Student: The target is a bacterial ATP-dependent zinc protease, or possibly one domain of it: MTGRKRQAGVELEAADLPVVGWREWVRLPDLCRPYIKAKIDTGARTSALHAHDMLIYTENGVEMVRFTIHPRQRNEEKAITITAPVIDHRHVRSSHGKTTFRPVILTTLELLGQRLPIELTLVGRHSMKFRMLIGRQALRGRFLVNTGESYLSGRLPRRTPAAREQSNTNIGEES

The starting binder is a nanobody: DVQLQASGGGSVQAGGSLRLSCVASQNNFEYTPFGWYRQVPGSQRERVALITQTIALYAGSVEGRFTISRDNAKNSIYLQMNNLKPEDSAVYYCRAFADDEYWGQGTQVTVSS

The two are predicted to dock like this:
Amino acid sequence: MTGRKRQAGVELEAADLPVVGWREWVRLPDLCRPYIKAKIDTGARTSALHAHDMLIYTENGVEMVRFTIHPRQRNEEKAITITAPVIDHRHVRSSHGKTTFRPVILTTLELLGQRLPIELTLVGRHSMKFRMLIGRQALRGRFLVNTGESYLSGRLPRRTPAAREQSNTNIGEES
Amino acid sequence: DVQLQASGGGSVQAGGSLRLSCVASQNNFEYTPFGWYRQVPGSQRERVALITQTIALYAGSVEGRFTISRDNAKNSIYLQMNNLKPEDSAVYYCRAFADDEYWGQGTQVTVSS
């Protein structure tokens, strides 16, 4: 077997892919404005978002899900209610052996300044330590993961005490 | 109810192209998500591509080679398949994500070496 023709097209060596840490600040620009702390989970195929108050309904002949998220981990922060078309239903077996039903939506992920489409499974458990998990579907062919680093895509902007709702993304002590 | 009519299948040699079409009978076509799936006998249907009003997503095995698109004026969804490979041979089905699960009848794609 000769070298694949794709080897010339495989100058996409590991050094050419951007690197993310095992956890990152990300955005879901179609769903909400705040950054969300996400864990990179290479053990999962698809990404997941912690959501509650999920309601499946039909609007204009399209199956929809309405759900609530807390982008920040503080419970006092404003909840955000979102609606989106359902594109799939996943059956997930719990540790108790029960199968639970999870809606899947299609949305945009912003990671390391890049925007890409992802499937996003909505999960109702409060036991998730991160609001979001990012699976292999989002990473494959696009990112390498450095398991020894965190937040390489950028630091979470810190607002001044004047409570600015907008911040410069290059705010950080060293950059 | 949604009725879906898929067409455009056929036989091509590896490296060739085909364009599948799916016409939907839905008044809310513009806001309805759609998908293309494929099935080899004896296997489950595999999702190939999805499209919402604004976002398209592809299976990794077809990314860069296939393009899903929609034409709201014609109530149609398309799958442009380029650089076809023998492993792309399957029956292709379109699907609407409406208040229920709606499928078109399949159209056969056969890619010869």

Numbering is sequential along each chain, with no antibody scheme. Where do they meet?

Tutor: The site is mostly strands and loops. Binder P33 and F97 rest on target I87, with P33 also reaching P85. In CDR2, T52, I55 and L57 gather around target L106. Binder N28 and D99 hydrogen-bond to the backbone of target N60 and G61, respectively. In the framework, R47 pairs with target D88 and E119, and binder E63 with target R142. All structures and binding outcomes here are computed, not measured.

Student: What does L57→V do in CDR2?

Tutor: Predicted binding is reduced. Leucine lies against target L106, P117 and E119. Valine is shorter and may not span that surface, but the variant has no reliable pose to check.

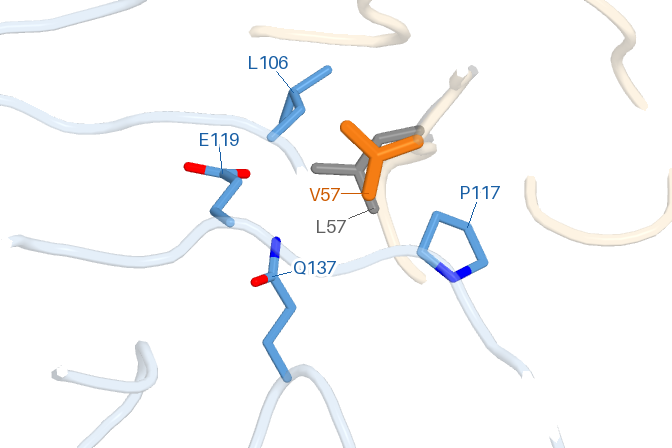
L57→V near target L106, P117 and E119, with the old side chain gray, the new one orange and target residues blue. Here and below, any dashes link polar atoms that lie close in one sampled model; the description keeps to bonds found in a majority of the models.

Student: And P33→Y, in CDR1?

Tutor: The calculation disfavors it. The compact proline ring fits against target P85 and I87. Tyrosine's placement is uncertain, though it could crowd that spot or free the backbone that proline restrains.

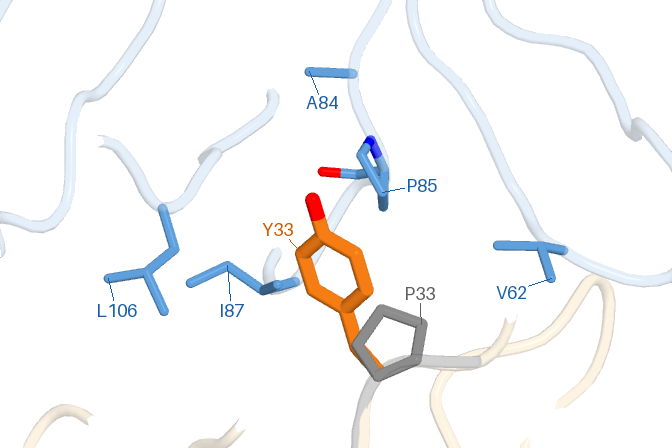
P33→Y laid onto the earlier pose, near target P85 and I87.

Student: What about T32→N next door?

Tutor: The modelled interaction gets weaker. Threonine only grazes target V62, and the variant cannot be placed with confidence, so the contacts offer little explanation.

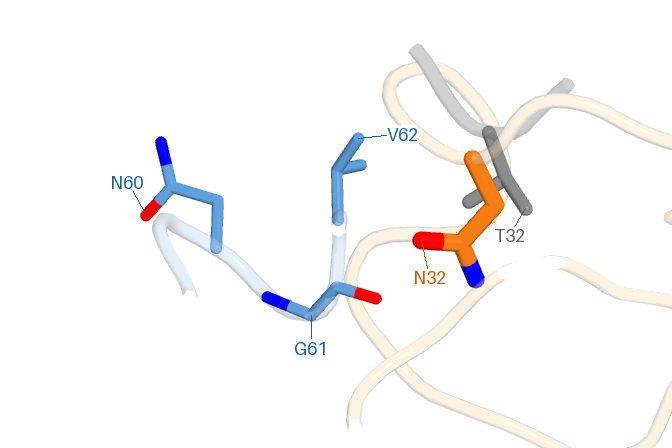
T32→N near target N60, G61 and V62.

Student: How does D99→P fare in CDR3?

Tutor: Predicted binding is reduced. D99 makes a backbone hydrogen bond with target G61. Proline lacks an amide hydrogen and restricts the chain, either of which might upset that pairing, though the new pose is unresolved.

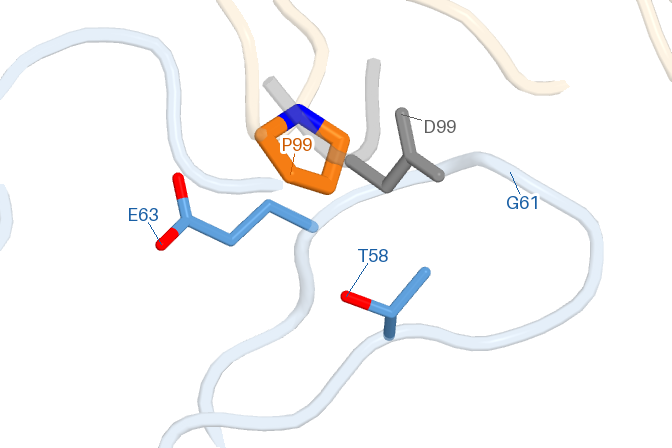
D99→P near target T58, G61 and E63.

Student: And A56→P in CDR2?

Tutor: It is disfavored by the calculation. Alanine hardly reaches target P117. No dependable pose emerges, but proline might distort the backbone that positions binder I55 and L57.

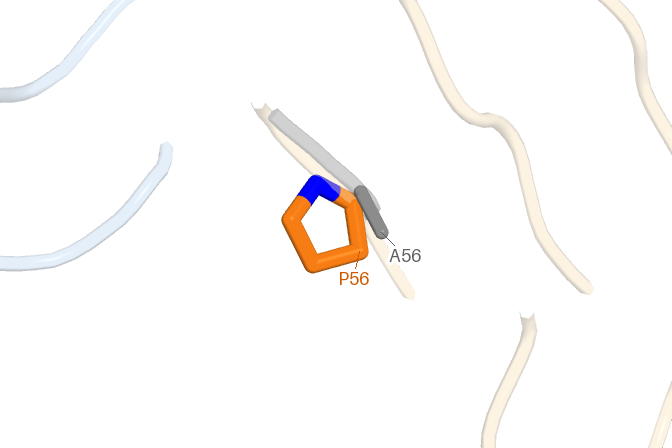
A56→P, with no target residue close enough to be drawn.

Student: What happens with F97→L in CDR3?

Tutor: The modelled interaction weakens. Phenylalanine leans on target I87. Leucine's contacts are uncertain, but being hydrophobic is apparently not enough here.

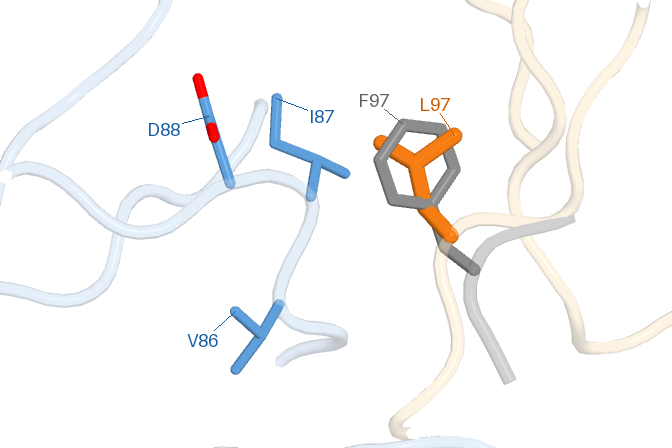
F97→L laid onto the earlier pose, near target V86, I87 and D88.

Student: And P33→I?

Tutor: Predicted binding is reduced, with no trustworthy pose. Neither an aromatic nor a branched side chain replaces proline against target P85 and I87, which suggests that its shape or backbone restraint matters.

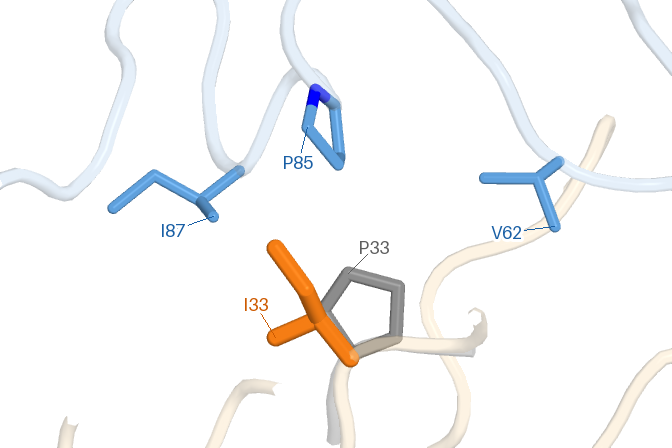
P33→I near target V62, P85 and I87.

Student: What does Q26→S do in CDR1?

Tutor: The calculation disfavors it. Glutamine skims target N60, G61 and V62. Serine has less reach, but such light contacts and an uncertain new pose leave the cause open.

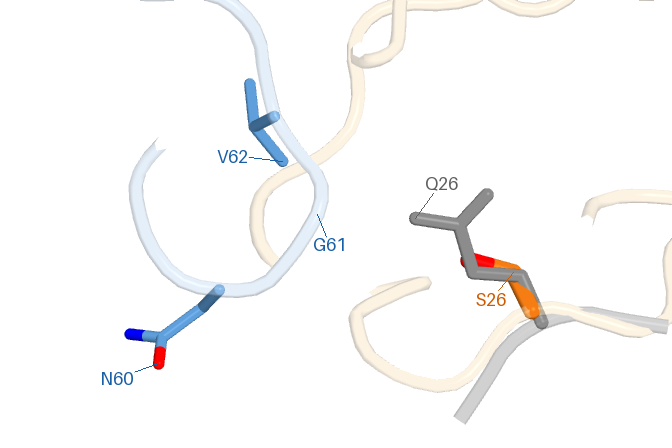
Q26→S laid onto the earlier pose, near target N60, G61 and V62.

Student: And Y31→L, in the same loop?

Tutor: The modelled interaction gets much stronger, and this variant replaces the starting design as the incumbent, the best so far. Tyrosine brushes target V62, while leucine brushes E59, V62 and P85. A smaller side chain may let the loop settle, but these faint contacts do not explain so large a gain.

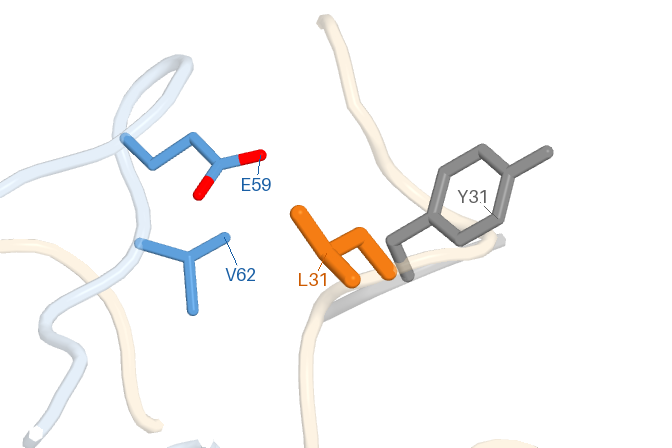
Y31→L near target E59 and V62.

Student: With L31 carried forward, what about I55→W in CDR2?

Tutor: Predicted binding is sharply reduced. Isoleucine nestles against target L106, T107 and P117. Tryptophan is probably too bulky there, although no convincing pose shows a clash.

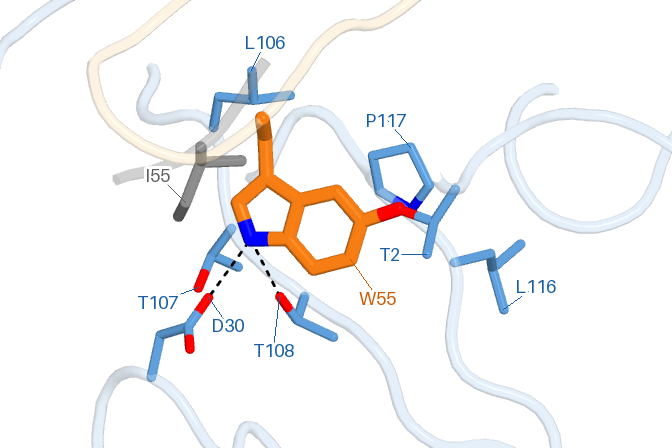
I55→W near target D30, L106, T107 and P117.

Student: How does D99→T compare?

Tutor: Predicted binding is essentially unchanged, so D99 stays. Threonine keeps the backbone pairing with target G61 and adds hydrogen bonds to T58 and the G61 backbone. Extra bonds need not pay, since polar groups give up water to form them. Together with the proline variant, this suggests the main chain matters more than the charge.

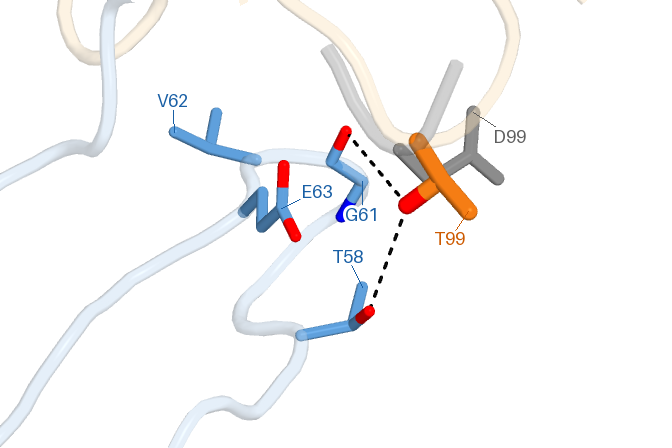
D99→T near target T58, G61, V62 and E63.

Student: What does L57→V do now that L31 is present?

Tutor: The modelled interaction gets much weaker. Valine keeps target L106 and P117 but trades E119 for I118, while binder L50 gains contact with L106. Both backgrounds point to a preference for leucine's reach and shape.

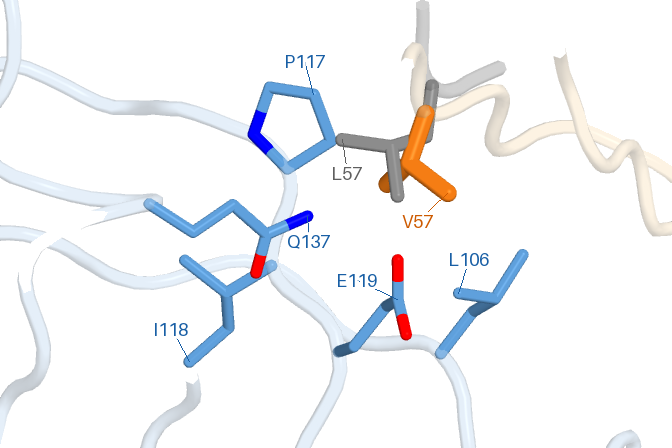
L57→V near target L106, P117, I118 and E119.

Student: And F97→K?

Tutor: Predicted binding is improved, making this the incumbent. Lysine preserves the packing on target I87 and adds a salt bridge to target E63. Its hydrocarbon stem and charged tip plausibly suit neighboring nonpolar and acidic surfaces, a pairing leucine cannot offer. Binder R95 and A98 also gain hydrogen bonds to the backbone of target I87 and E63, respectively.

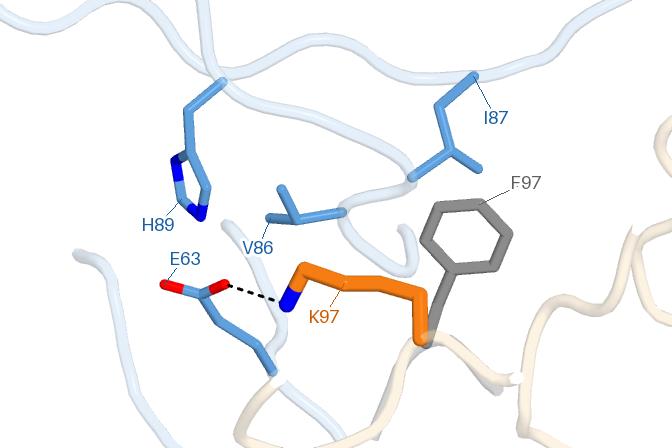
F97→K near target E63, V86, I87 and H89.

Student: With K97 in place, what about L31→Y?

Tutor: Predicted binding stays about level, and L31 is retained. Either residue just grazes target V62 and P85. Binder N28 gains a hydrogen bond to the target N60 backbone and loses its packing on V62. Leucine's earlier advantage therefore seems to depend on the rest of the binder.

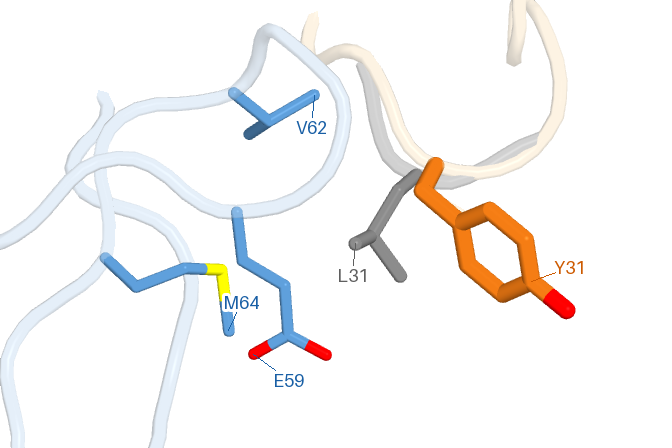
L31→Y near target E59, V62 and M64.

Student: How does T52→A fare in CDR2?

Tutor: The calculation favors it, and it becomes the incumbent. Alanine packs against target L106 as threonine does, perhaps more comfortably without a hydroxyl beside that nonpolar side chain. Over in CDR1, binder N28 gains a hydrogen bond to the target E59 backbone, so the benefit may not be purely local.

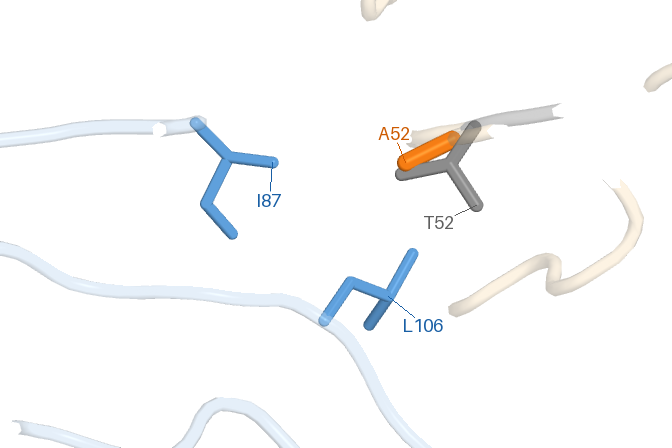
T52→A near target I87 and L106.

Student: And L50→T on that background?

Tutor: The modelled interaction is about as strong, so L50 remains. Leucine's packing on target L106 gives way to glancing contact with I87 and L106, while binder I55 picks up target D30. Either these changes offset each other or position 50 contributes little.

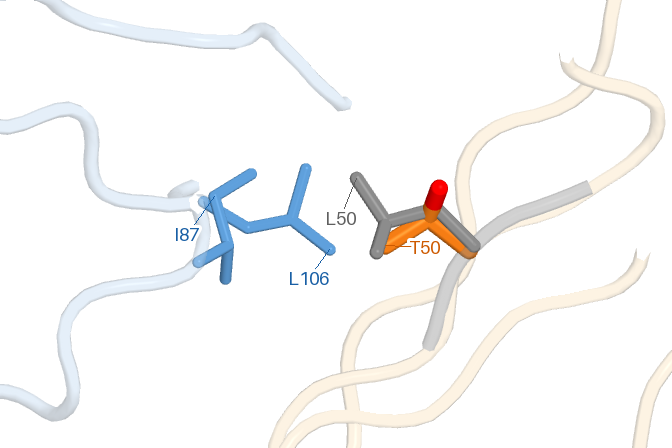
L50→T near target I87 and L106.

Student: What about N28→H in CDR1?

Tutor: There is no appreciable change in predicted binding, and N28 stays. Histidine still rests on target N60 but loses V62 and the hydrogen bond to the E59 backbone. That bond appears dispensable, which argues against it explaining the gain from T52→A.

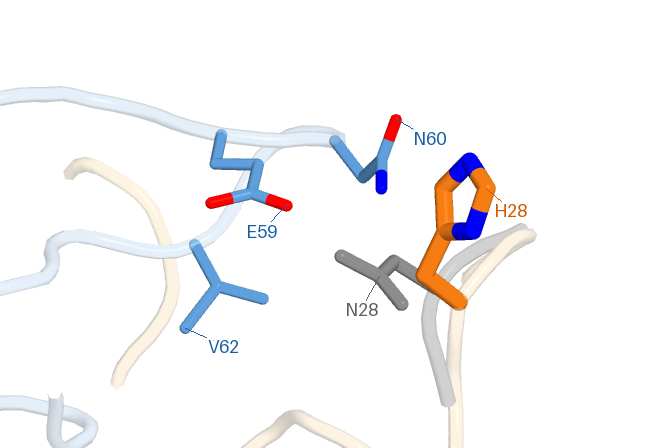
N28→H near target E59, N60 and V62.

Student: And A98→E in CDR3?

Tutor: The modelled interaction gets weaker. Alanine's backbone hydrogen bond with target E63 disappears, and glutamate lies against G61 instead. A longer, negative side chain near an acidic stretch of the target may push the loop out of register.

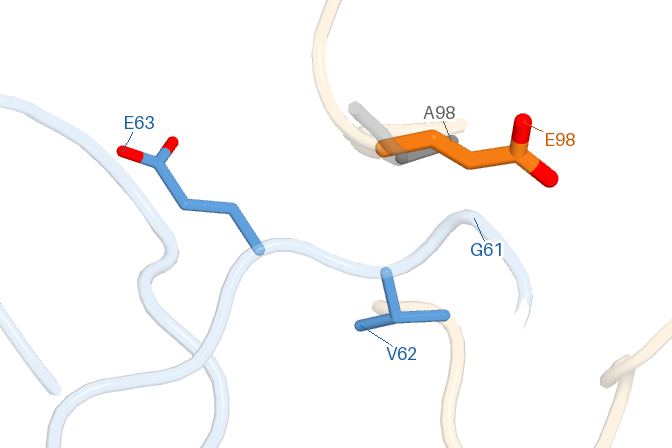
A98→E near target G61, V62 and E63.

Student: Which design comes out best overall?

Tutor: The one carrying Y31→L + T52→A + F97→K. Its predicted binding is greatly improved over the start, and its interface is modelled with confidence.

Its sequence is: DVQLQASGGGSVQAGGSLRLSCVASQNNFELTPFGWYRQVPGSQRERVALIAQTIALYAGSVEGRFTISRDNAKNSIYLQMNNLKPEDSAVYYCRAKADDEYWGQGTQVTVSS

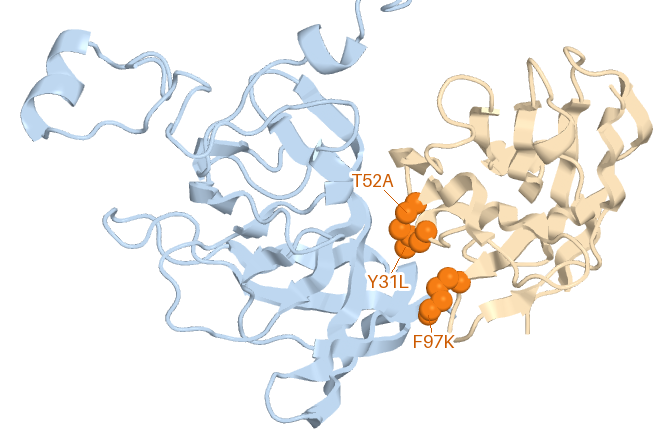
The final complex, with the target pale blue, the binder pale orange and side chains that differ from the start as orange spheres.

Student: So what does this target want from a binder?

Tutor: The predictions favor closely fitting nonpolar side chains around target L106 and P117: alanine at binder 52, isoleucine at 55 and leucine at 57. They favor proline at 33 against target P85 and I87, and lysine at 97 to cover I87 while pairing with target E63. Binder A98 and D99 supply backbone bonds to target E63 and G61. The framework salt bridges, binder R47 to target E119 and binder E63 to target R142, persist but are untested.

Positions 28, 50 and 99 tolerate histidine, threonine and threonine, respectively, and leucine at 31 has no clear edge once K97 is present. The calculation mainly disfavors bulk at 55, a shorter side chain at 57, replacing P33, proline at 56 or 99, and glutamate at 98. It also prefers keeping Q26 and T32, for reasons their contacts do not reveal.